# A helical minibinder on the strands and loops of a cystatin domain

The starting design is a 64-residue minibinder with three helices, lying against a cystatin domain-containing protein from Pseudomonadota. All structures and binding effects described here come from computation, not measurement.

Target sequence, possibly one domain of the protein: MSNNNIPGGWTAFNFDLTPEAQKVFKEAVNLVGATYTPIAFATQVVAGTNYSFLSKVQAVVPNAQLRVVKVHIHQPLQGQPHITQIIDIQP

Starting binder sequence: RRDEQDEFFRILQEFLKNPRKGGSKAERAEIRKEFEEIYEAALQDPEGTEEYLQLLRDIIEALQ

Structure prediction before any mutation:
């Protein structure tokens, strides 16, 4: 039986984005030149919460190709969430 | 780069095992639409593999 209160454990990816996850993504992801749209997420309990998002990304240019990346975000116990890493995972 | 592709395939394969965990029927339809968009983009990618395309098709079918 898993214990979600133990730091270091990642949840499975959930393709049903919760309002809380959507808010975290919107607050942390404010990059110019491309549109990022989350499709799934996983969380890890730390001092705060780490998020791993699967995200569509498309540059704001004509005929931009849609790609999928992984966006890691840290939400501290207090304060604003921020991006810690963006990883290109599209084959 | 291959480690990242392997992780992506694992995530999609895990989702395919239990697609109903994606929520309500309306939410599943939204997820299916996202995968349809990703699939269409993958068709236009000259570096796309048939393995990836088939996995996307399997997911779309499972979300009906």
């Amino acid at each position: 039986m898993s214990n979600n209160n133990i730091p270091g454990g990642w949840t499975a990816f959930n393709f049903d984005l919760t309002p809380e996850a959507q808010k975290v993504f919107k607050e942390a992801v404010n990059l110019v030149g491309a549109t990022y749209t989350p499709i799934a997420f996983a969380t890890q309990v730390v001092a705060g919460t780490n998020y791993s998002f699967l995200s569509k990304v498309q540059a704001v240019v004509p005929n931009a190709q849609l790609r999928v990346v992984k966006v890691h975000i840290h939400q501290p116990l207090q304060g604003q969430p921020h991006i810690t890493q963006i990883i290109d995972i599209q084959p | 780069r291959r480690d990242e592709q392997d992780e992506f395939f694992r995530i999609l394969q895990e989702f395919l095992k239990n697609p109903r965990k994606g929520g309500s029927k309306a939410e599943r339809a939204e997820i299916r639409k996202e995968f349809e968009e990703i699939y269409e983009a993958a068709l236009q990618d000259p570096e796309g593999t048939e393995e990836y395309l088939q996995l996307l098709r399997d997911i779309i079918e499972a979300l009906q």

Binder helix 1 covers a hydrophobic stretch running from target F13 and F15, in a loop, across the strand residues L54, V68, I87 and I89. Helix 2 also meets target F15, then passes over I39, K56 and L66. From helix 3, Y52 rests against target Q90 and P91.

Each candidate is made from, and compared with, the template, meaning the best design so far. Mutations always refer to the binder.

## The central contacts and their border

Binding-wise, the F35->G candidate is predicted to be severely impaired. In the template, F35 of helix 2 lays its ring against target F15; with glycine, no reliable pose emerges. Glycine removes the ring and also tends to loosen helices, so both packing and fold may suffer.

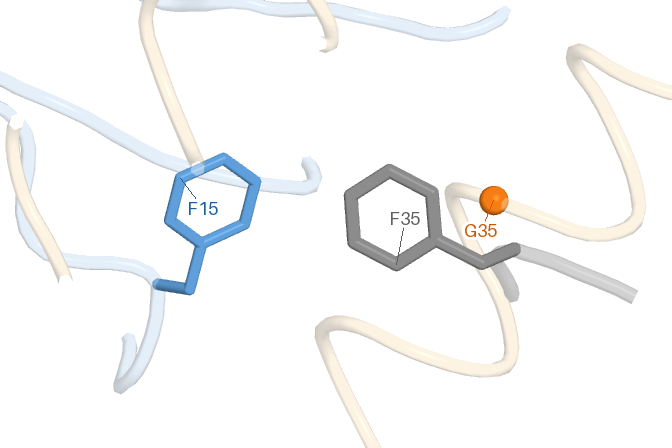
F35->G beside target F15, overlaid on the template's pose, with the old side chain gray, the new residue orange and target residues blue. Here and below, any dashes link polar atoms that lie close in one sampled model; the text counts only contacts that most of the models share.

Per the model, binding after F8->P moves sharply downward. F8 projects from helix 1 into a patch formed by target L54, V68, I89 and P91, and the proline candidate cannot be placed with confidence. Proline lacks both the reach of phenylalanine and the amide hydrogen that a helix needs, and either deficit could be responsible.

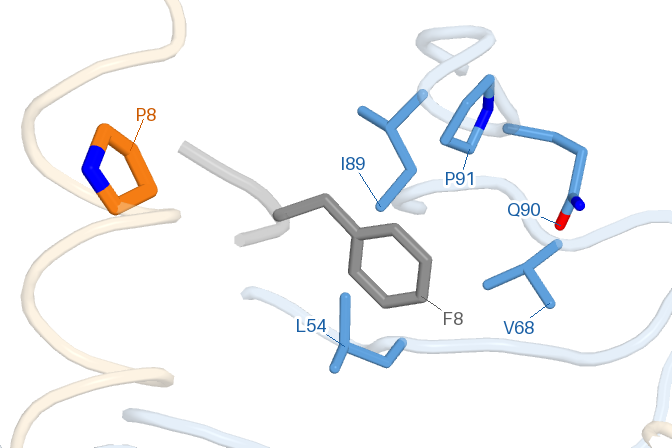
F8->P overlaid on the template's pose, with target L54, V68, I89 and P91.

The mutation E37->F is expected to weaken binding greatly. E37, on helix 2, forms a salt bridge with target K56 and leans on L66. The candidate has no dependable pose. A ring might in principle suit the leucine, but it cannot preserve the charge pair, which is the likely loss.

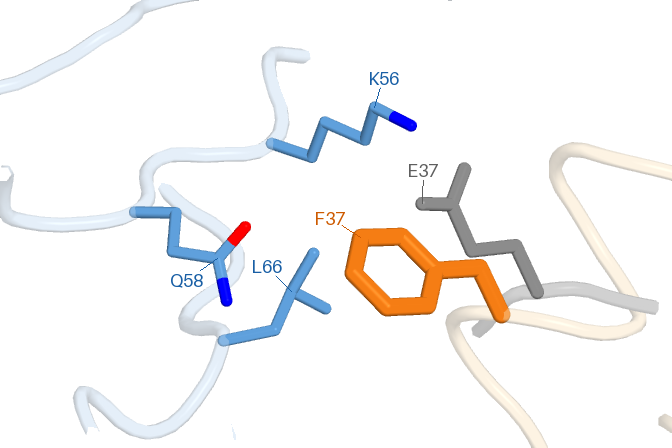
E37->F near target K56, Q58 and L66.

The I11->L candidate is heavily impaired in predicted binding. I11 of helix 1 fits among target F13, F15 and L54, whereas leucine leaves the binder's placement uncertain. The two side chains are equal in size and differ in where they branch, which suggests that this site reads shape as well as hydrophobicity.

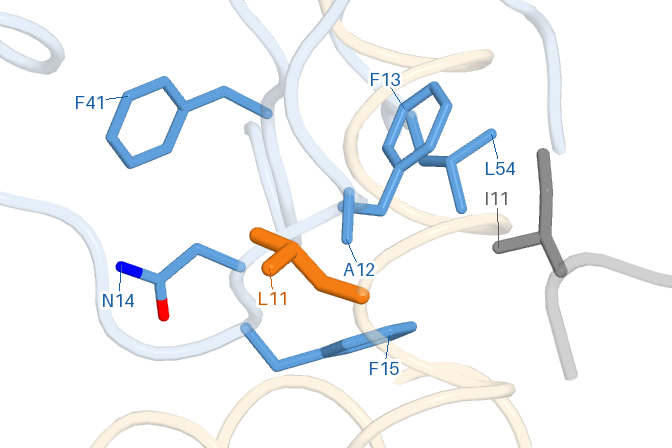
I11->L overlaid on the template's pose, with target residues including F13, F15 and L54.

## Helix 1 and the target's C-terminal strand

After E4->I, modelled binding moves downward. E4, early in helix 1, lies against target I87 and I89, but isoleucine keeps only the I89 contact. Although a nonpolar residue looks a natural partner for two isoleucines, the longer, flexible glutamate may span them better.

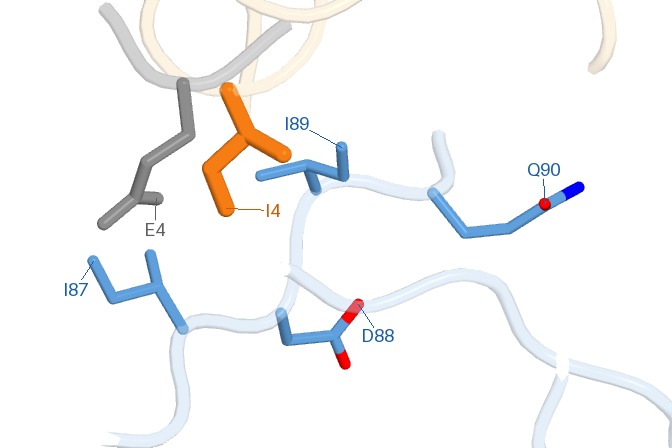
E4->I alongside target I87, D88, I89 and Q90.

At the same position, E4->F weakens predicted binding. Where glutamate rests on target I87 and I89, phenylalanine gives no trustworthy pose. Neither a branched nor an aromatic hydrophobe substitutes well, so the charge may matter too.

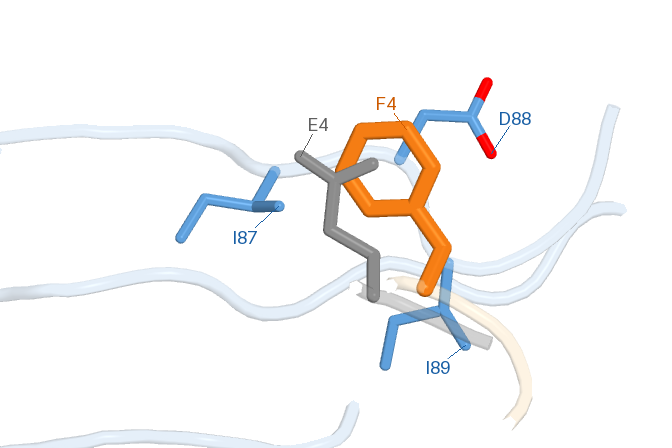
E4->F alongside target I87, D88 and I89.

In computed binding, the Q5->K + F35->W candidate is essentially unchanged. Its pose, however, is different. Binder position 5 moves from target P91 to target F15, while position 35 leaves target F15 to lie on I89 and P91, hydrogen bonding to the I89 backbone. The two positions roughly exchange partners, so the tie says little about either mutation in the original pose. The starting design remains the template.

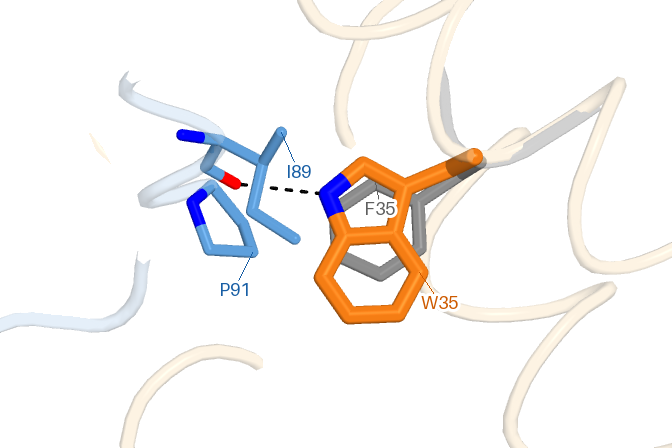
F35->W with target I89 and P91, the old binder overlaid on the new pose.

## Around target F15 and D16

With I31->K, the model moves binding upward. I31 of helix 2 touches target F15; lysine keeps that contact and adds a salt bridge to target D16. Its methylene chain can stand in for the hydrophobe while its amine reaches the acid. The positive charge may also ease repulsion between target D16 and nearby binder E27. This candidate becomes the template.

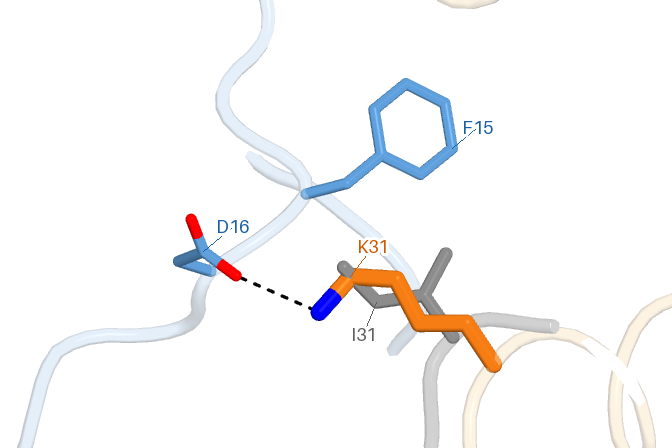
I31->K beside target F15 and D16.

The pair E7->D + K31->N is predicted to weaken binding markedly. In the template, E7 of helix 1 pairs with target K70, and K31 engages target F15 and D16. The candidate finds no convincing pose. Both side chains are shortened and one loses its charge, putting two salt bridges at risk, though their shares of the loss cannot be separated.

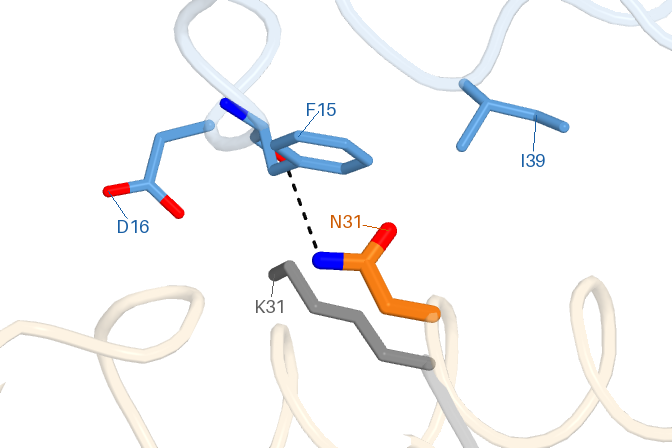
K31->N with target F15, D16 and I39.

For L12->W, modelled binding is badly impaired. L12 of helix 1 only grazes target F15, and tryptophan makes full contact. Binder K31 gains a hydrogen bond to the target F15 backbone, and binder F35 and I38 reach target I39 and L66, respectively. However, binder F8 loses target V68, and K31 loses its bridge to target D16. The bulky indole seems to shift the interface, trading valuable contacts for lesser ones.

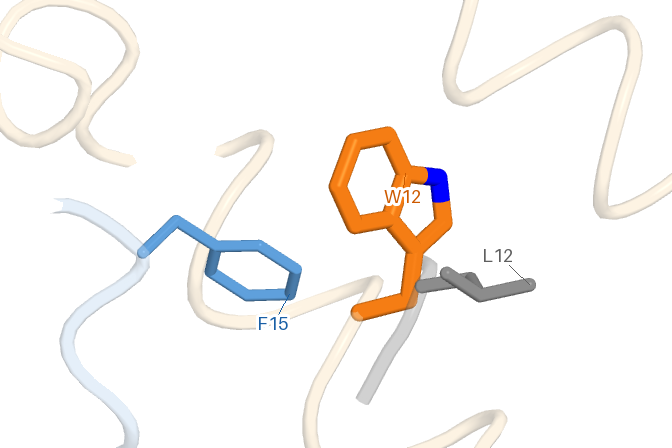
L12->W beside target F15.

## Along helix 2 and the loop beyond it

Predicted binding after F15->W + I38->E falls far below the template's. Binder F15, on helix 1, ordinarily meets target F15, and I38, on helix 2, sits on target K56 and V68. No pose is well supported after the change. Glutamate might pair with the lysine, but burying a charge beside valine is costly, and tryptophan may crowd the target loop. Either mutation could be the cause.

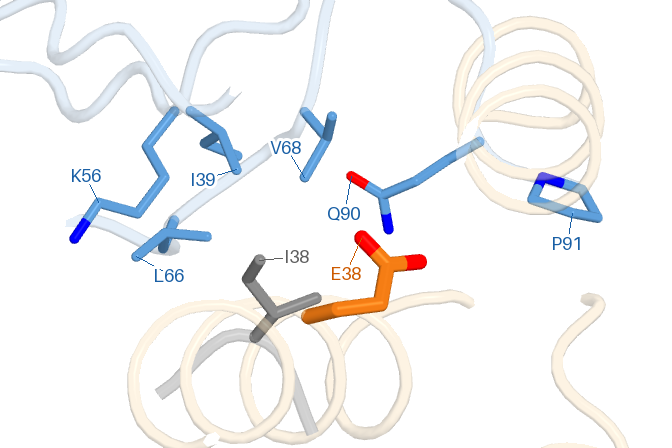
I38->E overlaid on the template's pose, with target residues including K56, L66 and V68.

Together, E7->L + A41->I greatly weaken computed binding. Leucine cannot make the salt bridge from binder E7 to target K70, and isoleucine adds bulk where A41 brings helix 2 close to target L66. The candidate's pose is unresolved, and lost charge, crowding or both could account for the result.

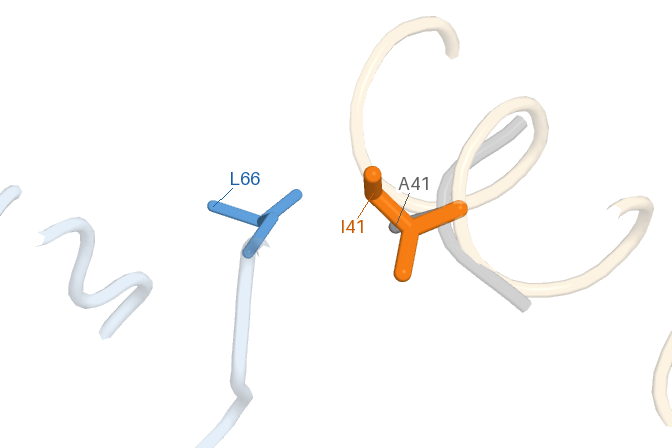
A41->I beside target L66.

Binding-wise, the D45->N candidate is predicted to be about the same. D45, in the loop after helix 2, brushes target Q65 and Q90, and asparagine makes an equally faint contact with P91. Charge appears to matter little at this peripheral spot. The template keeps D45.

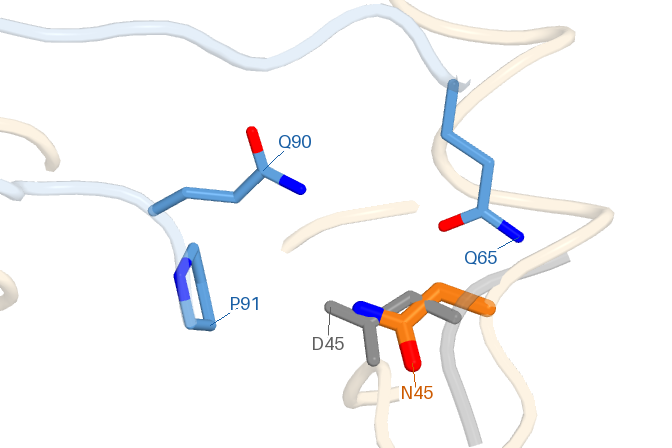
D45->N near target Q65, Q90 and P91.

Per the model, F35->A sends binding steeply downward. The ring that meets target F15 is gone, and the binder has no assured placement. Alanine favors helices yet fares poorly, as glycine does, which points to the missing side chain more than to backbone flexibility. Only the tryptophan candidate holds level, and it does so with a second mutation and another pose.

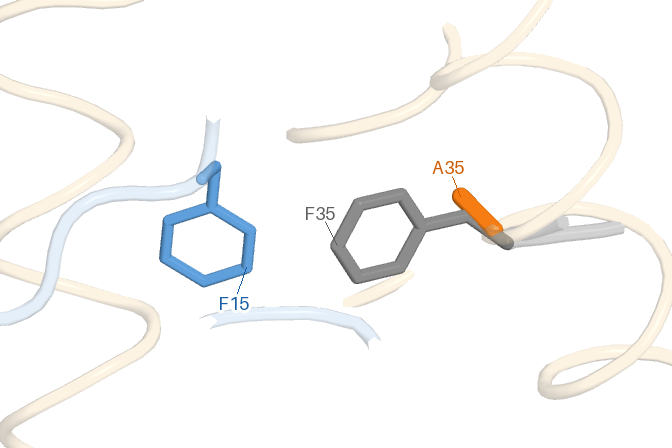
F35->A beside target F15.

The charge reversal E34->K is expected to weaken binding severely. E34 of helix 2 forms a salt bridge with target K56 in the starting design, though in the present template it only skims K56 and I39. Lysine yields no credible pose. Repulsion from target K56 is a plausible cause, since even a lightly engaged position feels a nearby charge.

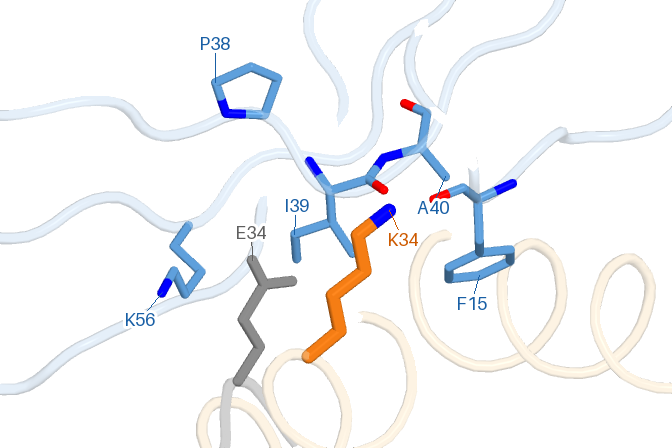
E34->K overlaid on the template's pose, with target residues including I39 and K56.

## Binder loops and the polar rim

The R1->N + G23->R candidate is greatly improved in predicted binding. Position 1 has no lasting contact with the target before or after. G23, in the loop between helices 1 and 2, has none either, but arginine reaches from there to form a salt bridge with target D16.

Binder K31 gives up its own bridge to that aspartate and hydrogen bonds to the backbone of target F15 and I39, while binder L12 settles against target F15. The contacts suggest R23 as the main contributor, although neither mutation is tested alone. Both pass into the template.

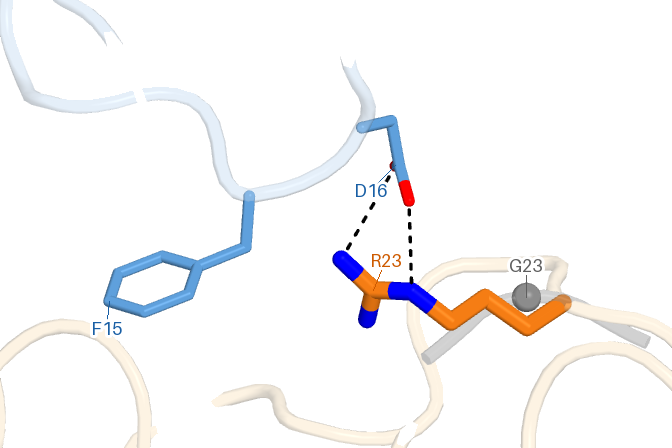
G23->R with target F15 and D16.

After E4->D + L12->F, modelled binding drops a long way. In this template, E4 bridges to target K70 as well as touching I87 and I89; the shorter aspartate retains only I87. Phenylalanine at position 12 keeps target F15 and adds L54. Elsewhere, binder E34 gains a bridge to target K56, but K31 loses its bond to the target I39 backbone and Y52 leaves target Q90. The outcome agrees with the earlier losses at both positions, without showing which matters more.

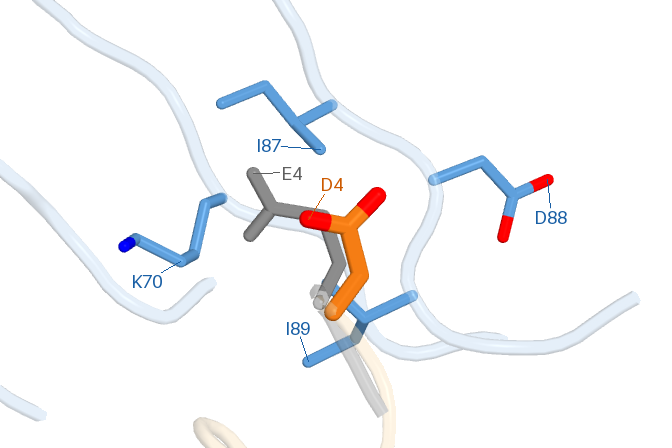
E4->D with target K70, I87, D88 and I89.

The acid-to-amide mutation E34->N strengthens predicted binding. The template's E34 rests on target I39, and asparagine holds that contact while also lying against K56 and hydrogen bonding to it. A compact neutral amide may fit here better than glutamate, without the repulsion that lysine would bring.

Helix 1 adjusts as well. Binder Q5 leaves target P91 for I89, bonding to its backbone, and F8 gains target Q90, while E4 loses target I89. On helix 2, K31 loses its bond to target I39. Some of the benefit may therefore be indirect. The mutation is kept.

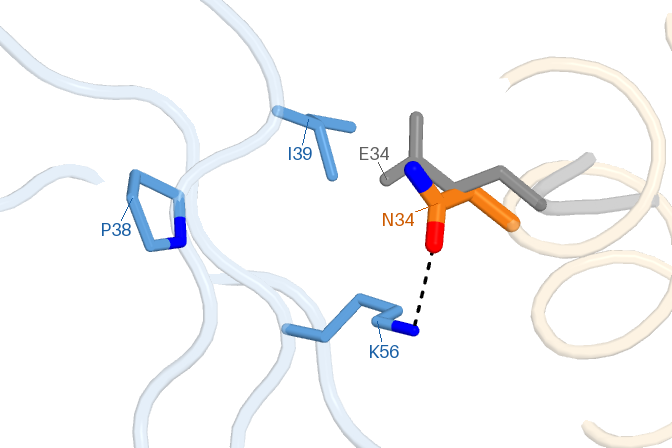
E34->N with target P38, I39 and K56.

## The whole interface

The best design carries R1->N + G23->R + I31->K + E34->N. It is predicted to bind far better than the start, with a confidently modelled interface.

Its sequence is: NRDEQDEFFRILQEFLKNPRKGRSKAERAEKRKNFEEIYEAALQDPEGTEEYLQLLRDIIEALQ

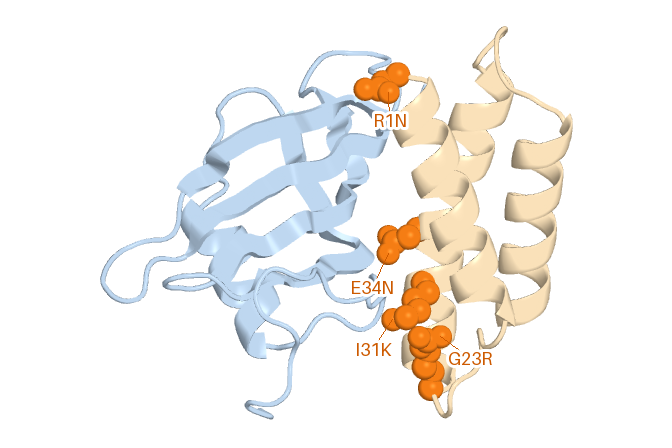
The final complex, with the target pale blue, the binder pale orange and side chains that differ from the start as orange spheres.

The predictions favor a closely fitted hydrophobic center. Binder F8 supplies a ring over target L54, V68 and I89, with I38 beside it on K56 and V68. Binder I11, L12, F15 and F35 gather around target F15. Single mutations support isoleucine over leucine at 11, a large side chain at 35, and leucine over tryptophan at 12. The case for binder F15, I38 and a small A41 rests on their contacts and on paired mutations.

Around that center, the predictions favor polar partners of suitable charge and length. Target D16 draws long basic side chains, and in the model of the finished complex binder K21, R23 and K31 all pair with it. Target K70 takes glutamates at binder positions 4 and 7, while target K56 takes glutamate at 37 and asparagine at 34. The changes to avoid, by these predictions, are stripping the central rings, putting proline in helix 1, enlarging position 12, shortening those glutamates or replacing them with hydrophobes, and setting a positive charge opposite target K56.